Substitutions in a nanobody designed against a DUF3343 protein

The target is a DUF3343 domain-containing protein from Bacillota, possibly a single domain of it.

Target sequence: MRMQKQLIMVGSITYALKGRDILRSMGFTAYVERTPSHLDRVGCGYSIYVKDNIQRADAILAENGIPIQGILNDGDAI

Starting nanobody, numbered sequentially along the chain: QVQLVESGGGLVQAGGSLRLSCAASGATLSLVGMTWFRQAPGKEREFVAAVLLDFDLTTYLPSVKGRFTISRDNAKNTVYLQMSSLKPEDTAVYYCGGYENSDYDNDPPEWYWGQGTQVTVSS

Here is the predicted structure of the unmutated complex.
């Protein structure tokens, strides 16, 4: 069974909270989480969980200046 | 704890303009953002435009970008949606929403909604 996890990895807690609020204002389900240690290549520590439409969420965050360090998408090999 | 009242809807010819208003009252200082959504008959509710109050950041549905402008008047606790170059596909009930974040990390935000205002664009 593949893990179904949709995370947008960002640098600081400040950017994570800003990104969450941008997405929430547009009707997304989004929460800030610590980046799982096995995925934290940069050591930044924070990600935005997005329930649905992660590709659109990524585009929205990029357009609004949120630095994205990586994305875990549904079906990716671990 | 927050009440939202929309106004300004109506019937307008294609190419015309309309301004919607959303007046907020109550504990409005806790609001993080205010958003317009719309819903046409038989369709899912669709995001239209939002303003994040702390960041003064506006966002738009791509199909309305350049035609619609969201703005706010902090003195009146009111958000506006100026709609121009209206098309028949803009016909919908427009809802104003506002949200506040929970004090608890895992809890969802609380949303407040107005009753909606009908916009009908005739060809």

Every structure and binding outcome here comes from computation rather than experiment.

Q: What would you expect from Tyr99Asn in the binder's CDR3?

A: Expect weaker predicted binding than for the starting design, which serves as the reference until a variant betters it. Tyr99 hydrogen-bonds to the backbone of target Asp21 and lies against target Arg24 and Ser25. The variant cannot be placed reliably, perhaps because asparagine lacks the ring's reach and broad surface.

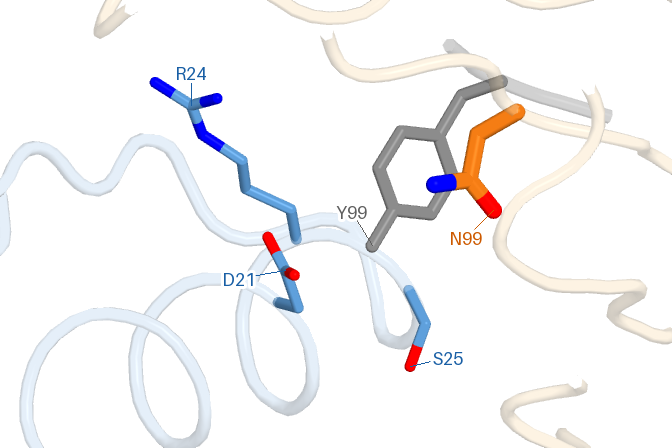
Tyr99Asn near target Asp21, Arg24 and Ser25, with the old side chain gray, the new one orange and target residues blue. Only one of the repeated predictions is pictured each time, with dashes for its possible hydrogen bonds; only those that persist from model to model count as bonds in the text.

Q: How would you characterise the effect of Pro109Glu, also in CDR3?

A: Unfavourable: predicted binding suffers. Pro109 rests against target Arg24. Glutamate could in principle pair with that positive charge, but no dependable binding mode emerges. Proline's compact, rigid ring may matter more than an opposite charge.

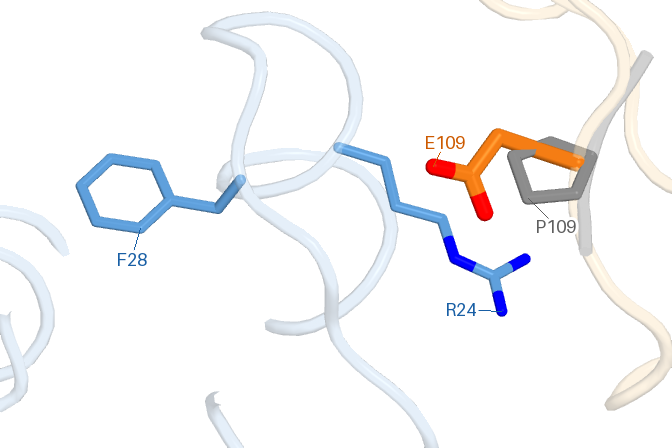
Pro109Glu with target Arg24 and Phe28.

Q: What's the binding outcome of Tyr99Ser?

A: A predicted reduction, with the binder's placement uncertain. Serine keeps a hydroxyl but holds it close to the backbone, probably too far from target Asp21 and with little surface to offer target Arg24 and Ser25.

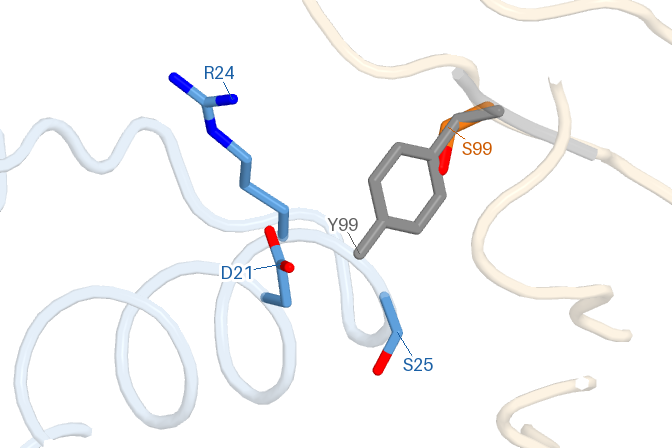
Tyr99Ser, laid onto the reference pose, with target Asp21, Arg24 and Ser25.

Q: Would Tyr99Thr compromise the binder's hold?

A: Yes, the model suggests so, and the docking is again doubtful. Threonine has one more methyl than serine, apparently too little to replace a ring spanning target Asp21, Arg24 and Ser25.

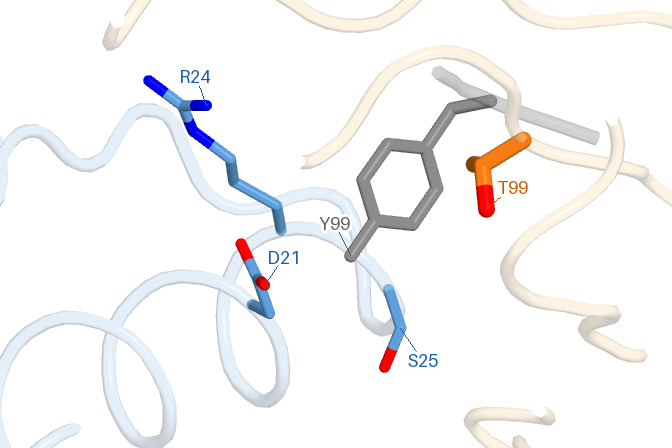
Tyr99Thr beside target Asp21, Arg24 and Ser25.

Q: Does Tyr99Asn/Trp111Asn leave binding intact?

A: No, predicted binding is severely impaired, and no arrangement is trustworthy. Trp111, in CDR3, only grazes target Arg24 and Ser25, yet the pair fares worse than Tyr99Asn did alone. The tryptophan may support the loop in ways its target contacts do not show.

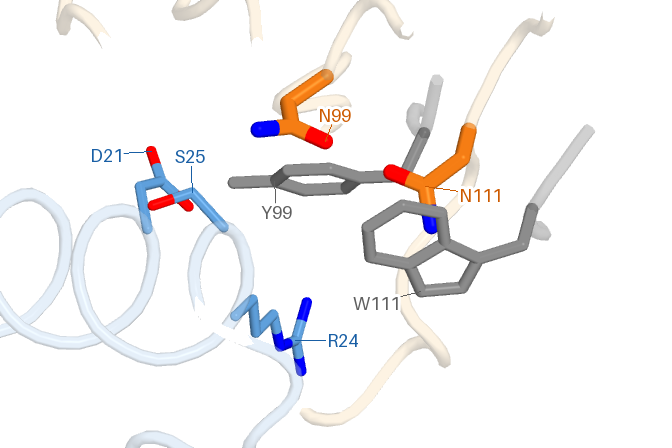
Tyr99Asn/Trp111Asn with target Asp21, Arg24 and Ser25.

Q: What would you expect from Pro109Leu?

A: Expect weaker modelled binding, without a settled pose. Leucine keeps a nonpolar side chain where proline met target Arg24, but fails to stand in for it, as did glutamate. Proline's restraint on the CDR3 backbone is plausibly what both lack.

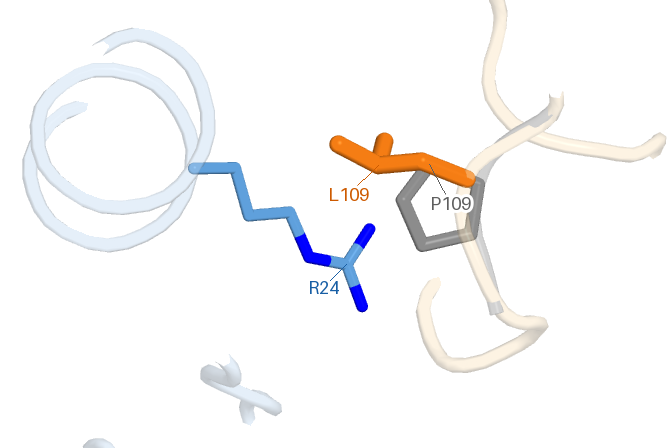
Pro109Leu next to target Arg24.

Q: How would you characterise Ala50Arg, in CDR2?

A: Strongly unfavourable: computed binding falls sharply, and the complex becomes uncertain. Ala50 sets its methyl against Ser25 on the target's helix. A long, charged arginine probably cannot fit into so close a contact.

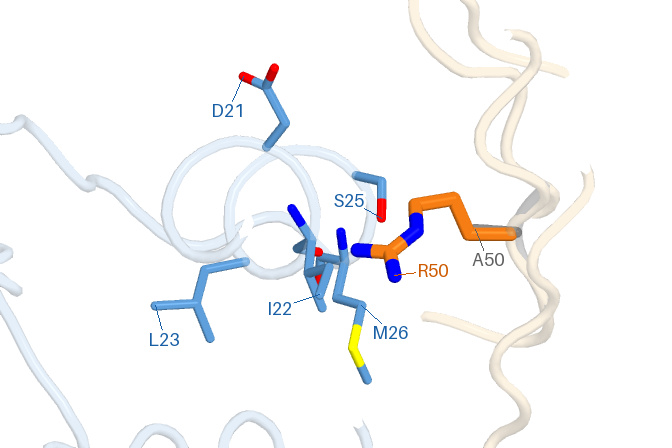
Ala50Arg, laid onto the reference pose, with target Asp21, Ile22, Leu23, Ser25 and Met26.

Q: What's the binding outcome of Asn101Asp, in CDR3?

A: A predicted reduction, with no reliable docking. Asn101 hydrogen-bonds to both target Asp21 and Arg24, a job suited to an amide that can donate and accept. Aspartate has nearly the same shape, but loses the donor and would likely repel Asp21.

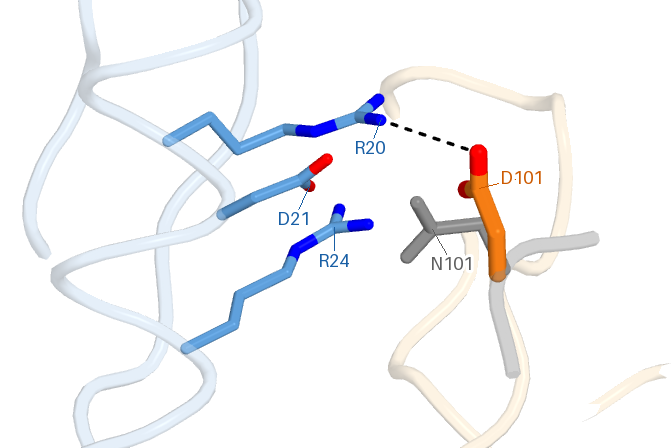
Asn101Asp among target Arg20, Asp21 and Arg24.

Q: Would Phe55Leu/Tyr99Ser compromise the hold?

A: Yes, badly, according to the prediction, which finds no convincing pose. Phe55, in CDR2, leans on target Lys18, while Tyr99 covers target Arg24 and Ser25. The loss exceeds that of Tyr99Ser alone, suggesting that a ring also serves better than leucine against the lysine.

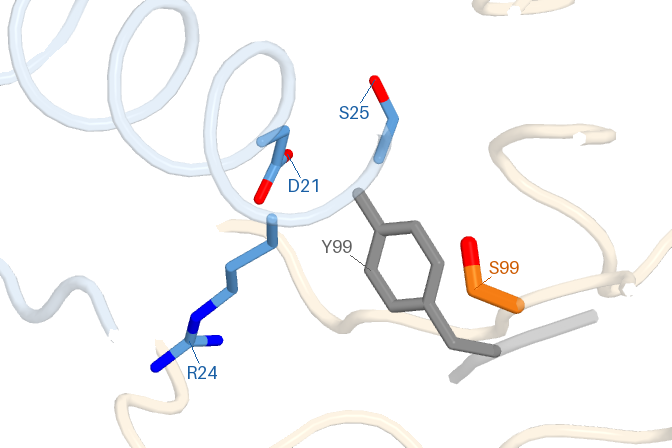
The Tyr99Ser part of the variant, with target Asp21, Arg24 and Ser25.

Q: Does Tyr99Asp/Asp107Ser leave binding intact?

A: No, it greatly impairs predicted binding and leaves the placement unresolved. Asp107, in CDR3, only brushes target Arg24 and Tyr31. Trading the ring at 99 for a negative charge near target Asp21 is a plausible cause, but neither substitution is tested alone.

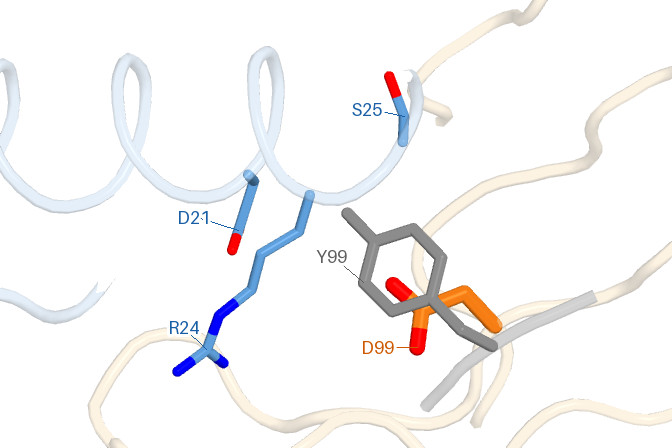
The Tyr99Asp substitution near target Asp21, Arg24 and Ser25.

Q: What would you expect from Leu52Asn, in CDR2?

A: Expect weaker computed binding and an ill-defined complex. Leu52 nestles against target Asp21 and Ile22. A polar amide is probably a poorer partner for isoleucine's hydrocarbon side chain.

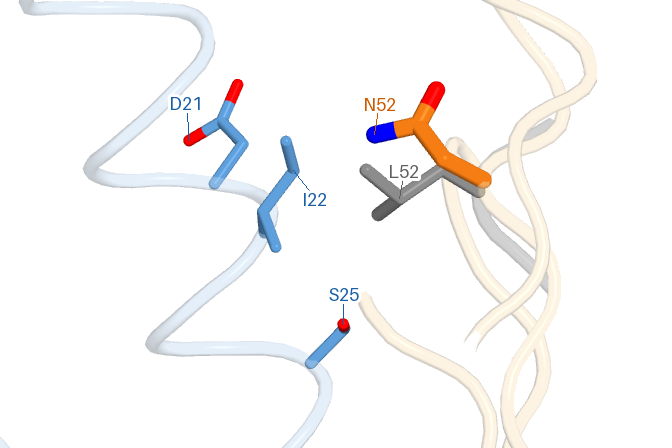
Leu52Asn with target Asp21, Ile22 and Ser25.

Q: How would you characterise Val32Arg/Trp111Glu?

A: Strongly unfavourable in the model, with no credible pose. Val32, in CDR1, sits against target Asp21, and Trp111 lies at the edge of target Arg24. Each new charge is opposite to its target neighbour, yet the pair does not help. Crowding or lost loop support could be responsible, and the two effects cannot be separated.

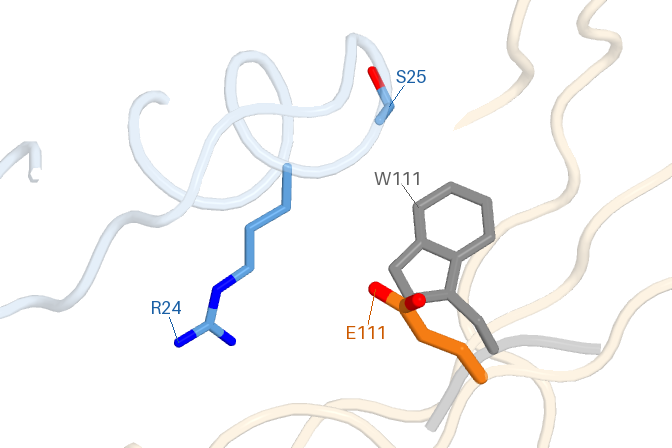
The Trp111Glu substitution beside target Arg24 and Ser25.

Q: What's the binding outcome of Ala50Leu?

A: A predicted reduction, milder than with arginine, though the docking is still unsure. Leucine is nonpolar like alanine but much larger, so space beside target Ser25 appears to be limited.

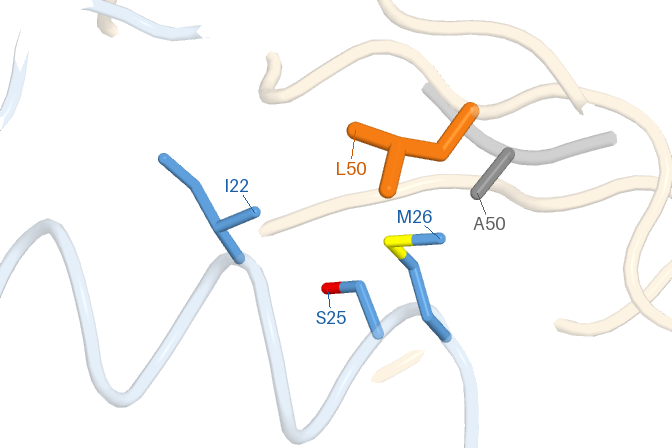
Ala50Leu with target Ile22, Ser25 and Met26.

Q: Would Leu52Asn/Tyr99Phe compromise the hold?

A: Unlikely; the predicted hold stays about the same, and the reference is unchanged. Asn52 loses target Ile22 and only skims target Asp21, while binder Asp54 comes close to that like-charged aspartate. Phe99 gives up the backbone hydrogen bond but still covers target Arg24 and Ser25. Since Leu52Asn alone was harmful, phenylalanine seems to compensate, which suggests that the ring matters more than the hydroxyl.

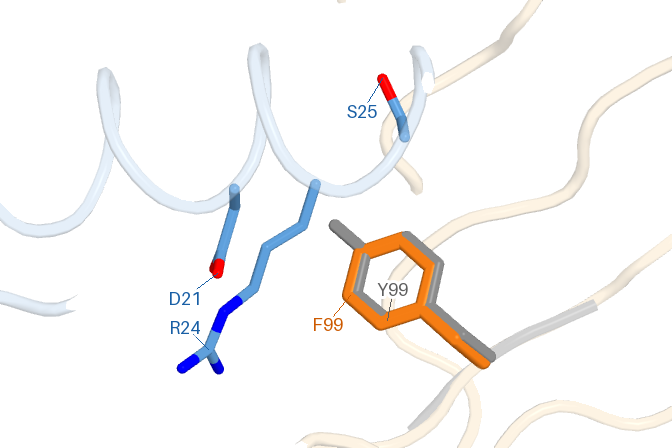
The Tyr99Phe substitution against target Asp21, Arg24 and Ser25.

Q: Does Ala50Ser/Pro109Ile leave binding intact?

A: No, modelled binding weakens and the pose is in doubt. The binder's contacts with target Ser25 and Arg24 are altered together. The result fits the earlier losses on replacing Pro109, but serine's share at position 50 is unknown.

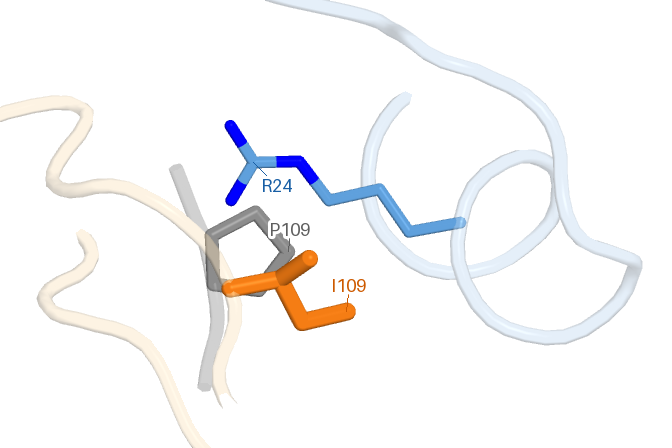
The Pro109Ile substitution near target Arg24.

Q: What would you expect from Asn106Asp, in CDR3?

A: Expect stronger predicted binding; this variant becomes the reference. Position 106 makes only glancing contact with target Tyr31, both before and after, so the contacts do not explain the gain. The added negative charge might suit the target's nearby arginines, but no salt bridge appears.

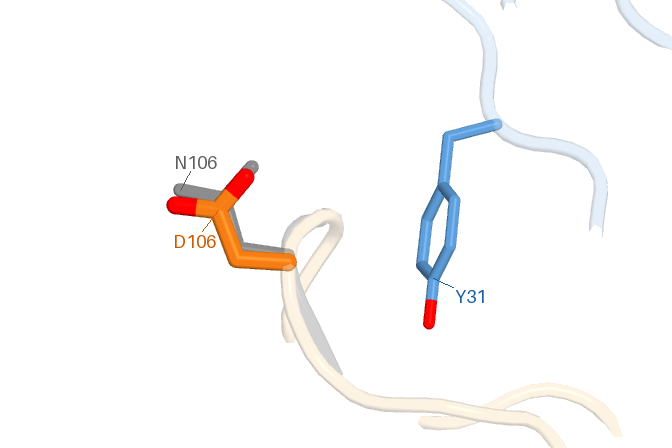
Asn106Asp beside target Tyr31.

Q: How would you characterise adding Gly33Ala, in CDR1?

A: Strongly favourable: predicted binding improves greatly, and Ala33 joins Asp106 in the reference. Glycine had no consistent target contact, whereas alanine just reaches target Ser25. Binder Tyr99 also gains a further hydrogen bond to target Asp21. The methyl may fill a small gap or steady the backbone, helping its neighbours settle against the helix.

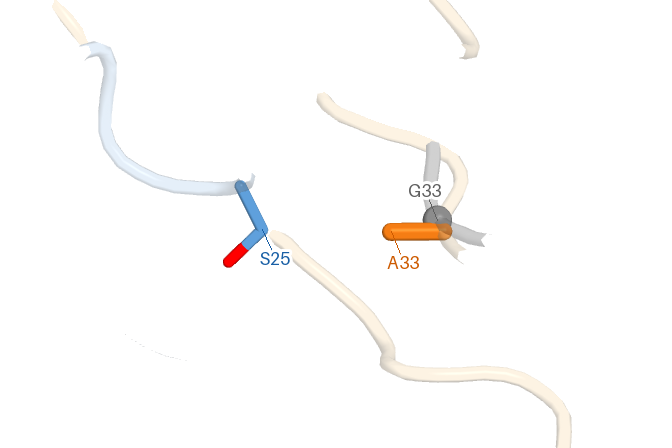
Gly33Ala next to target Ser25.

Q: What's the binding outcome of Phe55Tyr/Tyr99Phe?

A: A predicted improvement, and both substitutions enter the reference. Tyr55 lies along target Lys18, as phenylalanine did. Phe99 surrenders tyrosine's hydrogen bonds to target Asp21 and instead presses against that residue, as well as Arg24 and Ser25. Binder Ala50 loses its contact with target Ser25. Nonpolar contact seems able to replace the hydrogen bonds, though neither substitution can take the credit alone.

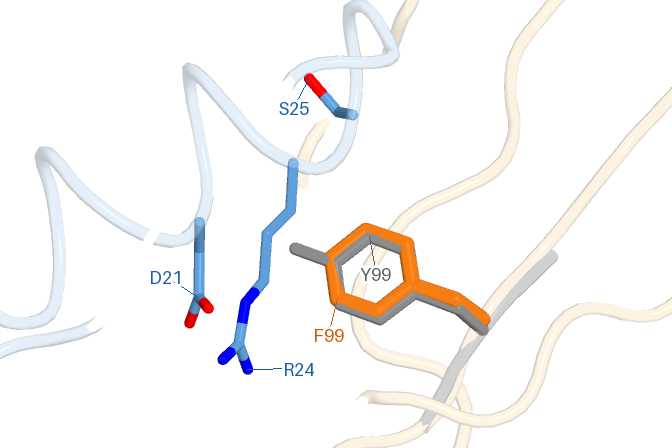
The Tyr99Phe half of the pair, with target Asp21, Arg24 and Ser25.

Q: Would Phe99Leu compromise the hold?

A: Yes, it is predicted to loosen it, so Phe99 stays. Leucine keeps only target Arg24 of the ring's partners, and binder Asn101 loses its hydrogen bonds to target Asp21 and Arg24. Binder Ala50 returns to target Ser25, Leu57 meets target Asn64, and Ser102 forms a backbone hydrogen bond with target Arg20, but these do not make up the loss. Being nonpolar seems insufficient here without a broad, flat ring.

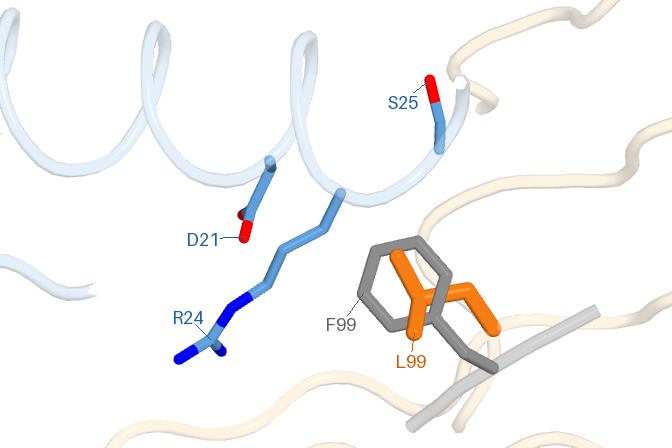
Phe99Leu with target Asp21, Arg24 and Ser25.

The best design overall carries Gly33Ala/Phe55Tyr/Tyr99Phe/Asn106Asp. Its interface is confidently modelled, and it is predicted to bind far better than the starting nanobody.

Final sequence: QVQLVESGGGLVQAGGSLRLSCAASGATLSLVAMTWFRQAPGKEREFVAAVLLDYDLTTYLPSVKGRFTISRDNAKNTVYLQMSSLKPEDTAVYYCGGFENSDYDDDPPEWYWGQGTQVTVSS

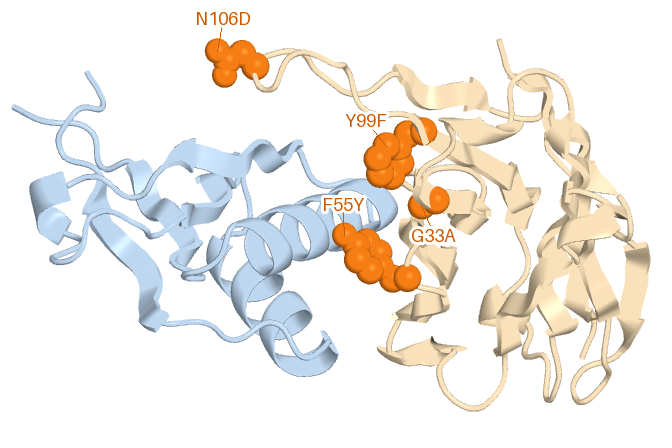
The whole final complex, with the target pale blue, the binder pale orange and the side chains that differ from the start as orange spheres.

The predictions favour a binder that fits closely along the target's helical stretch from Lys18 to Met26. At the centre, they favour an aromatic ring at binder position 99 over target Asp21, Arg24 and Ser25, with no need for a hydroxyl. Beside it, they favour the neutral amide of Asn101, bonding to both target Asp21 and Arg24, and Pro109 against that arginine.

Around this centre, the preferred design has Val32 on target Asp21, nonpolar Leu52 and Leu57 on target Ile22, and a ring at 55 along target Lys18. Binder Thr35 hydrogen-bonds to the backbone of target Ser25, and framework Phe37 and Phe47 cover target Met26, although these three and Leu57 are never varied. Alanine is favoured at 33 and 50, and aspartate at 106 for reasons the contacts leave open.

The predictions argue against small polar residues or leucine at 99, bulk at 50, a negative charge at 101, and replacing Pro109 or, more tentatively, Trp111. A close fit appears to serve this target better than simply placing opposite charges beside its Asp21 and Arg24.